# Side-chain substitutions in a nanobody modelled against an HPt domain

A protein surface that mixes aromatic and aliphatic side chains with lysines and small polar groups poses a chemical problem: a binder must cover the nonpolar patches without stranding charges or hydrogen-bonding groups away from water. The helical site considered here was of this kind, and belonged to an HPt domain-containing protein from Flavobacteriaceae. All structures and effects on binding were computed, and none was measured.

Target sequence: MDLSFLEKFTGGDPLKMKKYIALYLDTATVLFNSIGEGIAAEDWEKVCANVHSLKPQITYMGLTNLSELLLKIEEKSKVQDTYSINEIFEQALVVHRQSKQVLEGYLET

Starting nanobody: EVQLVESGGGLVQAGGSLRLSCVASGIDIKFFLMAWYRQPPGNERDWVATIHGGITEYADSVKGRFTVSRDNAKNTLYLQMNSLEPEDTATYYCWDAFSQIWGQGTLVTVSS

A model of the two together, with the target as the first chain:
């Protein structure tokens, strides 16, 4: 996790940092749930659209590992490779939960 | 492919108003950090305003006069400019922070 983009963008203002982190946590949770629903329904257009919307959120928080996993899900969805997507998504959920816990800790300071 | 197209620039008298538009394609602006910049003649690009989610921010020089907004259904970013001053004369650019793509710009000229 690298918050340097957000720090530059906010001028290091802790209140602004918390606002954008809170926005990320709310938005990412909704988009991850929607991606999971799309995978379960084999709705690859929904999966691809929601991954596309989640990528900037991940990038602004500097979550490089999560960004790489989402790119793979997007690629597999475009060619409808169901065998890999479930495994990659489970890895993405683990990384998401870990990063969420760290970011929630930031909001408590 | 991300494309940003600005419009709505023109010649306006000091104290007047203009609304700039930026039509985006290749992204859903609802989820992207979008900004307006301006480049006065012979100068560098200066930050004007940012919108991300429900959060908006403004440069001190434009606070209270300019409003950034968006229409998610039209995938369009707006800059409402009121109480224009000659120092607001510049080419105005729309910018996407994720792709770092700029629009082609729209010229605003404020006459005294």
């Amino acid at each position: 996790m690298d918050l340097s983009f957000l720090e530059k963008f906010t001028g290091g203002d802790p209140l602004k940092m918390k606002k954008y982190i809170a926005l990320y946590l709310d938005t990412a949770t909704v988009l991850f749930n929607s991606i999971g629903e799309g995978i379960a329904a084999e709705d690859w257009e929904k999966v691809c659209a929601n991954v596309h919307s989640l990528k900037p959120q991940i990038t602004y928080m500097g979550l490089t590992n999560l960004s790489e996993l989402l790119l793979k899900i997007e690629e597999k969805s475009k060619v409808q490779d169901t065998y890999s997507i479930n495994e990659i998504f489970e890895q993405a959920l683990v990384v998401h939960r870990q990063s969420k816990q760290v970011l929630e800790g930031y909001l408590e300071t | 492919e991300v494309q940003l197209v600005e419009s709505g620039g023109g010649l306006v008298q000091a104290g007047g108003s203009l609304r700039l538009s930026c039509v985006a394609s290749g992204i859903d602006i609802k989820f992207f950090l979008m900004a307006w910049y301006r480049q006065p003649p012979g100068n560098e690009r200066d930050w004007v305003a940012t919108i991300h989610g429900g959060i908006t921010e403004y440069a001190d020089s434009v606070k209270g006069r300019f409003t950034v907004s968006r229409d998610n259904a039209k995938n369009t970013l707006y800059l409402q400019m009121n109480s224009l001053e000659p120092e607001d004369t510049a080419t105005y650019y729309c910018w996407d922070a994720f792709s770092q793509i700029w629009g082609q710009g729209t010229l605003v000229t404020v006459s005294s």

Residues are numbered sequentially along each chain, without an antibody numbering scheme, and every mutation was in the binder. In the starting model, binder CDR1 (Phe31, Phe32, Leu33) stretched from target Thr27 and Ser53 to Phe9 and Tyr60. CDR2 (Thr50, His52, Ile55, Glu57) faced target Phe9, Lys16, Lys19, Tyr20, Leu23 and Tyr60, while Phe98 of CDR3 lay against target Lys55, Pro56, Thr59 and Tyr60. Each trial was compared with the parent sequence, meaning the best design up to that point.

## Trial 1

With arginine in place of Phe31, isoleucine in place of Leu33 and tryptophan in place of Ile55, interaction with the target was predicted to be disfavoured. The binder adopted a different pose. Arg31 lost the contacts with target Thr27, Leu31, Ser53 and Gln57, and Trp55 those with Lys19, Tyr20 and Leu23, although Ile33 kept a backbone hydrogen bond to target Tyr60. The larger side chains may have fitted the original pose poorly.

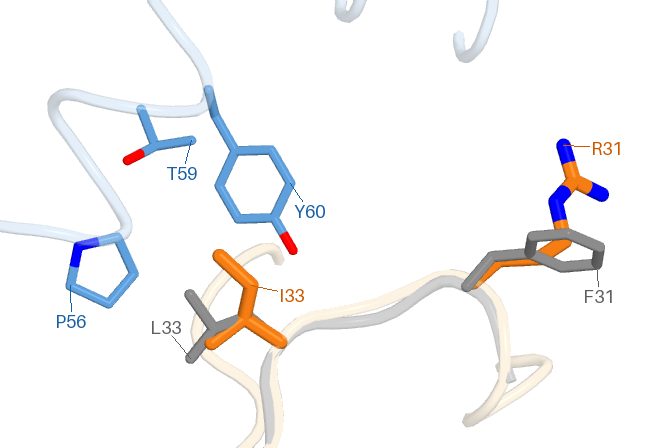
Ile33 and Arg31 with target Pro56, Thr59 and Tyr60, the old binder overlaid on the new pose (old side chains gray, new orange, target blue). These views use one predicted model apiece and draw its polar contacts as dashes; a bond that most other predictions lack is treated as absent in the text.

## Trial 2

Leucine in place of His52, aspartate in place of Glu57 and tyrosine in place of Phe98 strengthened predicted binding. Leu52 inherited the histidine's contacts with target Tyr20, Leu23 and Tyr60, a largely nonpolar patch that plausibly suited a hydrocarbon better. Asp57 kept the salt bridge to target Lys16 but lost the hydrogen bond to Tyr20, and Tyr98 remained against target Pro56 and Thr59. This variant became the parent sequence.

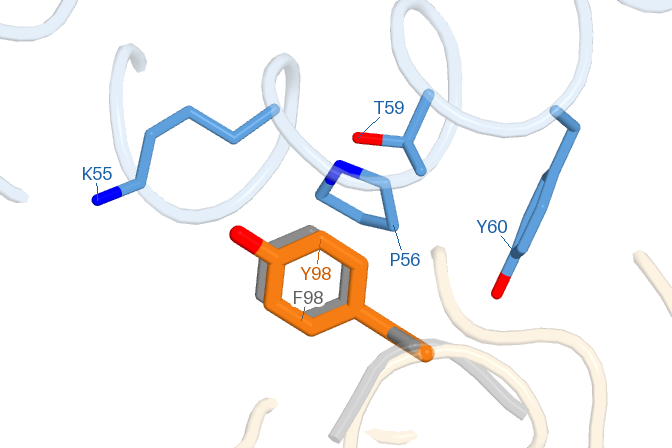
Tyrosine in place of Phe98, with target Lys55, Pro56, Thr59 and Tyr60.

## Trial 3

With isoleucine in place of Phe31, leucine in place of Gly53 and phenylalanine in place of Ile55, computed binding improved over the parent sequence. Ile31 exchanged target Thr27 and Leu31 for His52 and Pro56, keeping Ser53 and the backbone hydrogen bond to Gln57. Leu53 reached the vacated Thr27, whereas glycine had only grazed target Leu23. Phe55 retained the isoleucine's partners, and binder Trp95 in CDR3 gained target Phe5 and Phe9. Broader nonpolar coverage may explain the gain, and all three mutations were carried forward.

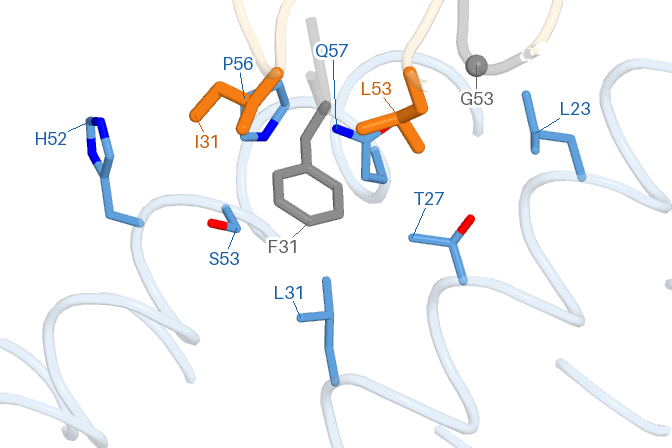
Ile31 and Leu53 with target Leu23, Thr27, His52, Ser53, Pro56 and Gln57.

## Trial 4

When valine was put in place of Phe32, glutamine in place of Leu33 and tyrosine in place of Phe55, contact with the target was expected to weaken greatly. No reliable bound arrangement emerged. Leu33 had rested against target Phe9 and Tyr60, where a polar amide could be costly to bury, but the mutations could not be judged separately.

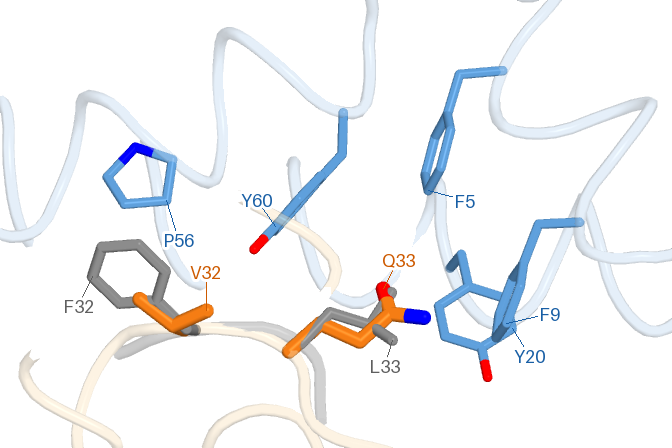
Gln33 and Val32, overlaid on the earlier pose, with target Phe9, Pro56 and Tyr60.

## Trial 5

Threonine in place of Ile31, aspartate in place of Phe32 and leucine in place of Phe55 disfavoured the modelled interaction. Thr31 donated a hydrogen bond to the backbone of target Ser53 but lost His52 and Pro56. Asp32 only brushed target Pro56 and Tyr60, and Leu55 held target Tyr20 alone. The new polar bond apparently did not repay the lost nonpolar contact.

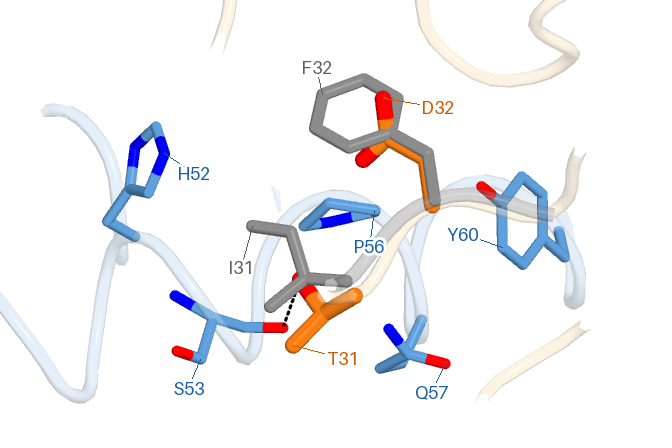
Thr31 and Asp32 with target His52, Ser53, Pro56, Gln57 and Tyr60.

## Trial 6

Tyrosine in place of Phe32, histidine in place of Leu52 and isoleucine in place of Ala97 greatly weakened predicted binding. Tyr32 stayed on target Pro56, His52 moved from target Tyr20 towards Gln57 and Tyr60, and Ile97 added target Tyr60 to Phe5. Elsewhere, Ile31 lost its backbone hydrogen bond to target Gln57, and Asp57 its salt bridge to target Lys16. These losses seemingly outweighed the added contacts.

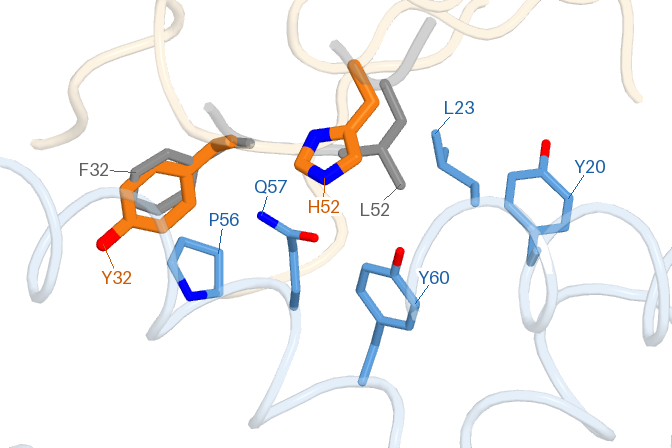
Binder His52 and Tyr32 with target Tyr20, Leu23, Pro56, Gln57 and Tyr60.

## Trial 7

With phenylalanine in place of Leu33, glutamine in place of Leu52 and phenylalanine in place of Tyr98, computed binding deteriorated sharply. The variant could not be placed with confidence. Both leucines had adjoined target aromatic rings, so crowding at position 33 and polarity at position 52 were possible causes.

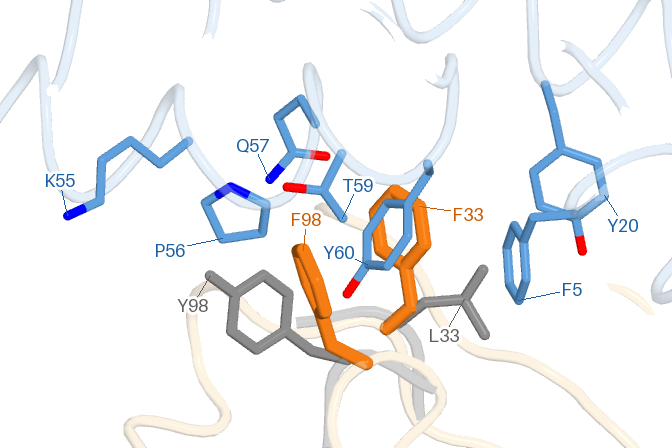
Phe98 and Phe33, overlaid on the earlier pose, with target Phe5, Tyr20, Pro56, Thr59 and Tyr60.

## Trial 8

When glycine was put in place of Asp28, tyrosine in place of Phe32 and valine in place of Leu52, contact was expected to weaken markedly. The pose became uncertain. Asp28 had been peripheral, just reaching target His52, but glycine may have loosened CDR1, and valine may have been too short to span target Tyr20 and Leu23.

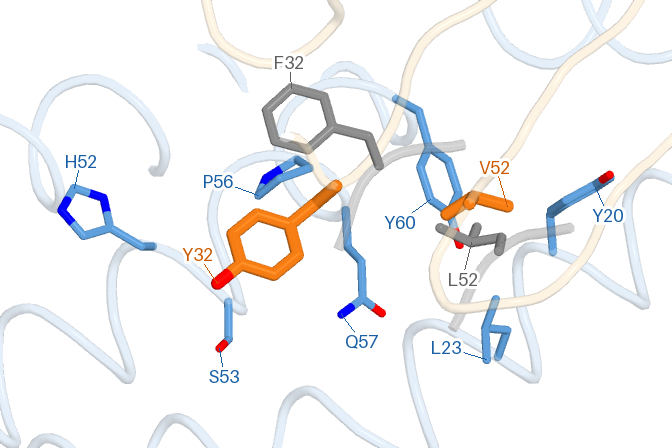
Val52 and Tyr32 with target Tyr20, Leu23, Pro56 and Tyr60.

## Trial 9

With glutamate in place of Ile31, asparagine in place of Asp57 and valine in place of Tyr98, interaction was predicted to be strongly disfavoured. No dependable complex was obtained. The mutations put a charge where isoleucine had met target Pro56, neutralised the partner of target Lys16 and removed the ring covering target Thr59 and Tyr60. Any of these could have contributed.

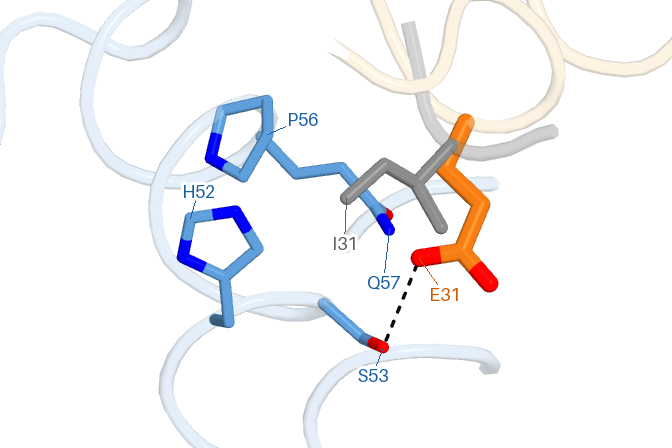
Glutamate in place of Ile31, with target His52, Ser53, Pro56 and Gln57.

## Trial 10

Leucine in place of Phe32, isoleucine in place of Thr50 and arginine in place of Tyr98 weakened modelled binding severely. The binder's position was again unresolved. Thr50 had adjoined target Tyr20, where isoleucine added bulk, and arginine brought positive charge to an uncharged patch formed by target Pro56, Thr59 and Tyr60. Neither explanation was tested alone.

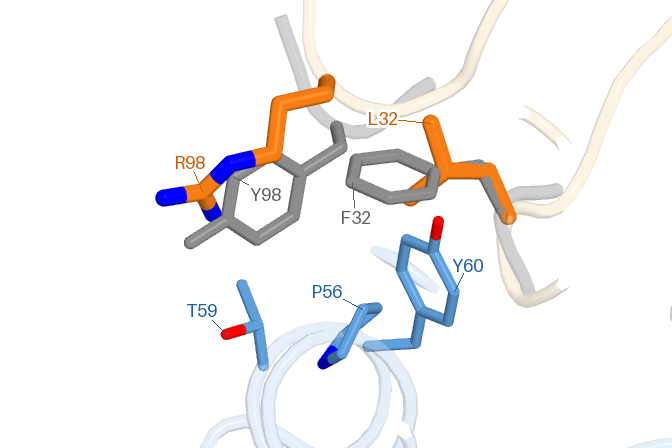
Arg98 and Leu32, overlaid on the earlier pose, with target Pro56, Thr59 and Tyr60.

## Trial 11

With aspartate in place of Ile31, isoleucine in place of Leu33 and leucine in place of Tyr98, predicted binding fell far below that of the parent sequence. Asp31 formed a hydrogen bond to target Ser53 but gave up His52 and Pro56. Ile33 preserved the leucine's contacts, while Leu98 also withdrew from target Pro56. Uncovering this proline from two sides may have been costly.

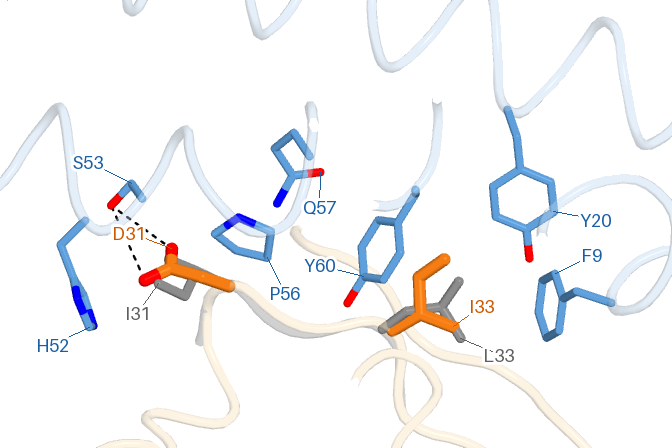
Asp31 and Ile33 with target Phe9, His52, Ser53, Pro56 and Tyr60.

## Trial 12

When threonine was put in place of Leu53, tyrosine in place of Trp95 and tryptophan in place of Tyr98, contact was expected to weaken greatly. Thr53 no longer reached target Thr27, Tyr95 left target Phe9 and scarcely met Phe5, and Trp98 lost target Tyr60. The hydrogen bond to target Gln57 and the salt bridge to Lys16 also disappeared, suggesting that the whole interface had loosened.

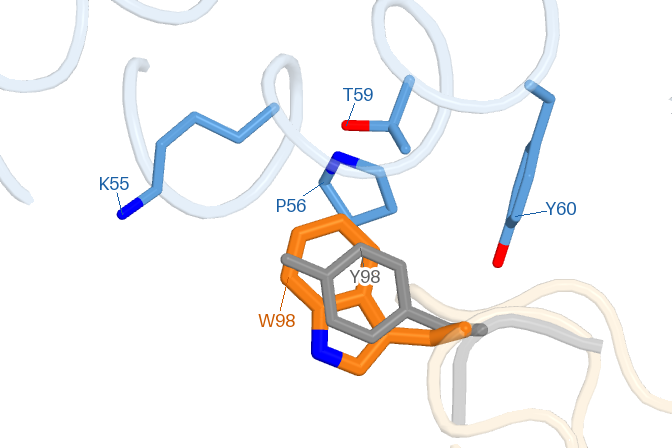
Tryptophan in place of Tyr98, with target Lys55, Pro56, Thr59 and Tyr60.

## Trial 13

Tyrosine in place of Phe32 and leucine in place of Phe55 favoured the predicted interaction. Tyr32 still lay against target Pro56, and Leu55 against target Lys19, Tyr20 and Leu23, while binder Leu53 gained target Leu23. The smaller residue at position 55 may have made room for its neighbour, though the contacts explained little. Each mutation had appeared in poorer variants, which shows how accompanying changes can obscure an effect. The pair entered the parent sequence.

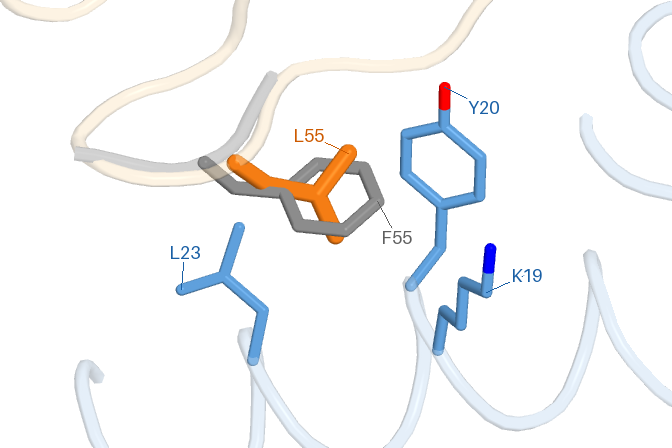
Leucine in place of Phe55, with target Lys19, Tyr20 and Leu23.

## Trial 14

Alanine in place of Leu33, phenylalanine in place of Leu53 and glutamate in place of Asp57 greatly weakened computed binding. No trustworthy pose remained. Alanine may have left a cavity beside target Phe9 and Tyr60, and phenylalanine may have crowded target Leu23 and Thr27. Glutamate lengthened the side chain that had paired with target Lys16 and Lys19.

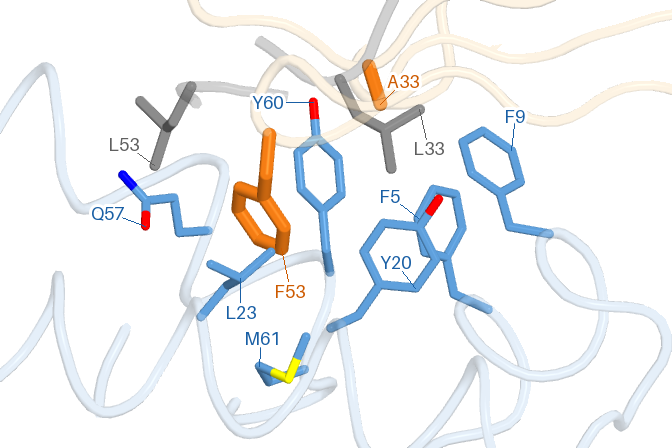
Ala33 and Phe53 with target Phe9, Tyr20, Leu23 and Tyr60.

## Trial 15

With proline in place of Tyr32, phenylalanine in place of Leu33 and phenylalanine in place of Leu55, modelled binding deteriorated steeply. The complex was too uncertain for contacts to be assigned. Phe55 had been accommodated before, so the likelier causes were proline constraining the CDR1 backbone or an oversized ring beside target Phe9 and Tyr60.

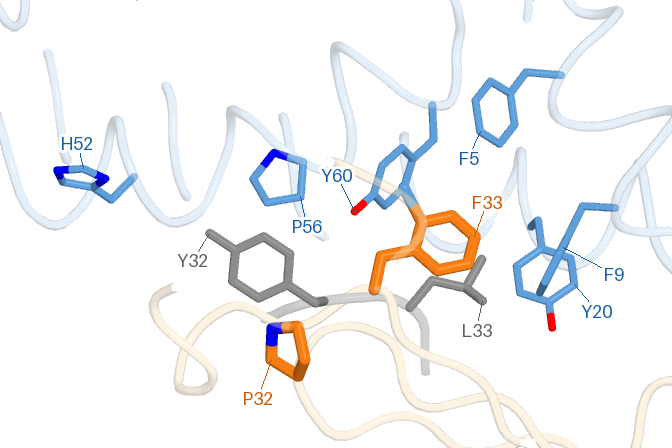
Phe33 and Pro32 with target Phe9, Tyr20, Pro56 and Tyr60.

## Trial 16

When valine was put in place of Leu33, methionine in place of Leu55 and aspartate in place of Ser99, contact was expected to weaken substantially. Val33 and Met55 kept their predecessors' partners, and position 99 remained without a persistent contact. Binder Thr50, Leu52 and Trp95 lost target Tyr20, Tyr60 and Phe5, respectively. This hinted at a looser fit but did not fully explain so large a decline.

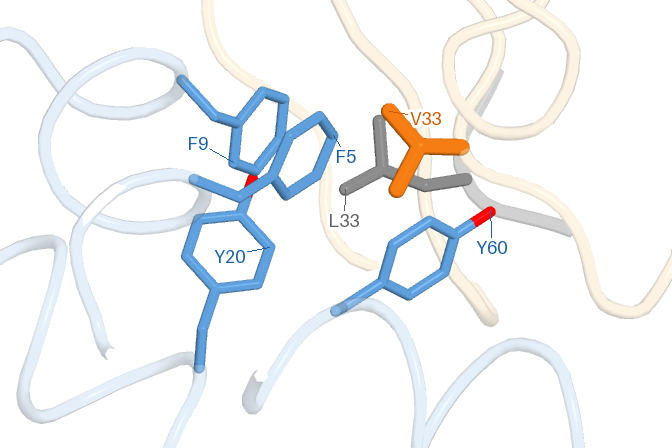
Valine in place of Leu33, with target Phe5, Phe9, Tyr20 and Tyr60.

## Trial 17

With aspartate in place of Ile31, glycine in place of Leu53 and aspartate in place of Tyr98, interaction was predicted to be strongly disfavoured. The binder shifted: Asp31 made a backbone hydrogen bond to target Tyr20, Gly53 only skimmed target Phe9, and Asp98 left target Pro56, Thr59 and Tyr60 for a salt bridge with Lys19. The new ion pair apparently could not replace the nonpolar contacts.

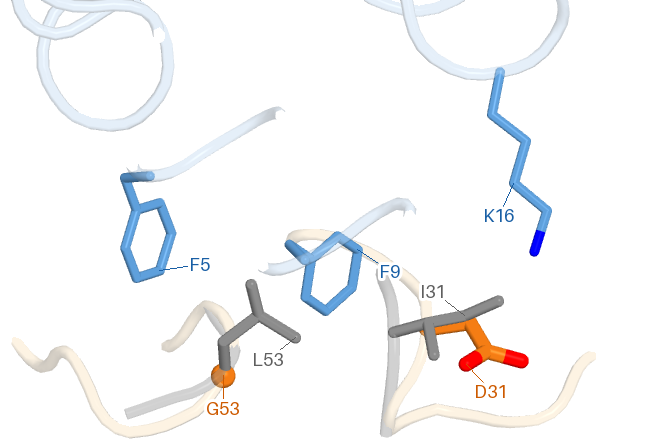
Asp31 and Gly53 with target Phe5, Phe9 and Lys16, the old binder overlaid on the new pose.

## Trial 18

Methionine in place of Ile31 and leucine in place of Tyr32 left predicted binding about as it was. Met31 kept target Ser53 and Gln57 but lost His52 and Pro56, while Leu32 continued to cover Pro56. These positions seemed to tolerate some variety among nonpolar side chains. The parent sequence was retained.

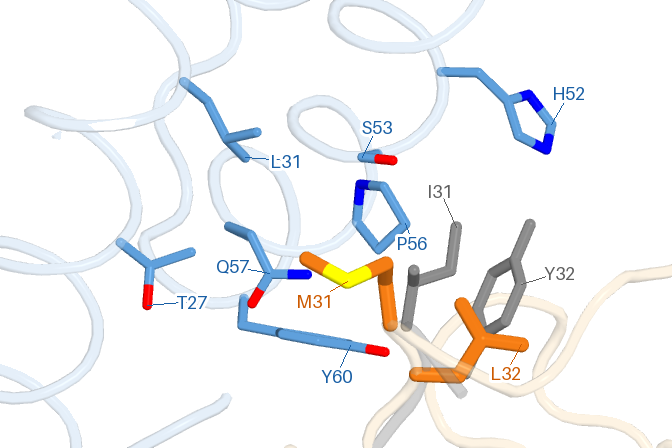
Met31 and Leu32 with target His52, Ser53, Pro56 and Gln57.

## Trial 19

With aspartate in place of Ile31 and glycine in place of Leu53, computed binding deteriorated. Asp31 and binder Lys30 formed hydrogen bonds to target Ser53, but Asp31 lost target His52 and Pro56, and Gly53 lost target Leu23 and Thr27. This variant differed from that of trial 17 only in keeping Tyr98. In this background, therefore, Asp98 accounted for the shifted pose and the steeper decline.

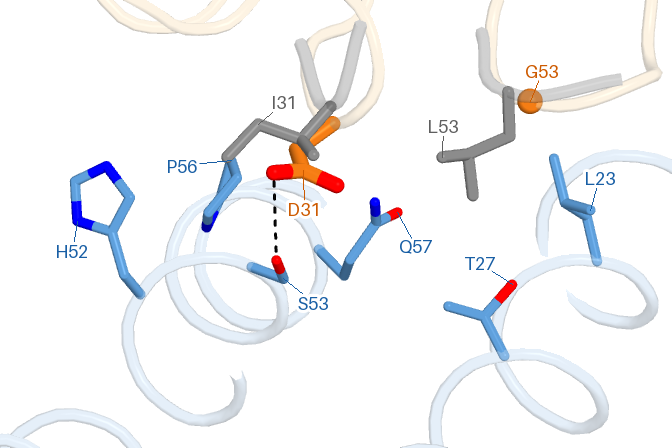
Asp31 and Gly53 with target Leu23, Thr27, His52, Ser53, Pro56 and Gln57.

## The resulting design and the preferences of the site

The best design was that of trial 13, which also carried the gains of trials 2 and 3. It differed from the start by Ile31, Tyr32, Leu52, Leu53, Leu55, Asp57 and Tyr98. Its interface was modelled with confidence, and its predicted binding was far better than that of the starting nanobody.

Final nanobody: EVQLVESGGGLVQAGGSLRLSCVASGIDIKIYLMAWYRQPPGNERDWVATILLGLTDYADSVKGRFTVSRDNAKNTLYLQMNSLEPEDTATYYCWDAYSQIWGQGTLVTVSS

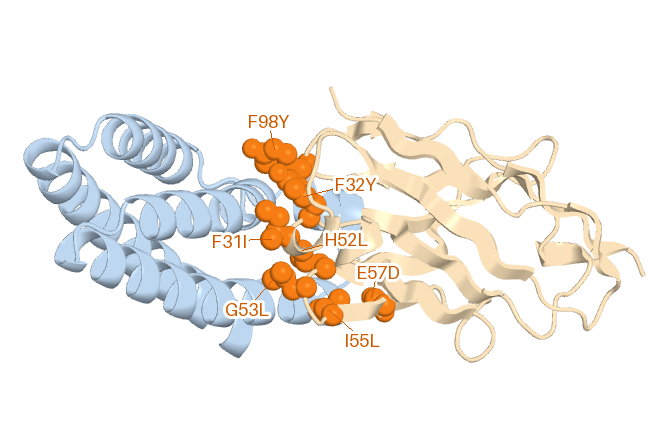
The whole final complex, with the target pale blue, the binder pale orange and side chains differing from the start as orange spheres.

Because mutations were always made in groups, most preferences at single positions remain inferences. The predictions favoured a broad nonpolar face built largely from medium-sized aliphatic side chains. Binder leucines 52, 53 and 55 together covered target Lys19, Tyr20, Leu23 and Thr27. Binder Leu33 met target Phe9 and Tyr60, and every variant that replaced it fared worse. Target Pro56 was best covered by a nonpolar residue at binder position 31, an aromatic or leucine at 32, and tyrosine at 98, which also reached target Thr59 and Tyr60. Binder Trp95, assisted by Thr50 and Ala97, covered target Phe5 and Phe9.

The favoured polar contacts were backbone hydrogen bonds from binder positions 31 and 33 to target Gln57 and Tyr60, and salt bridges from binder Asp57 to target Lys16 and Lys19. The predictions argued against charged residues at binder positions 31, 32 and 98, polar residues at 52, resizing position 33 or shortening position 53, and trading nonpolar coverage for a hydrogen bond to target Ser53.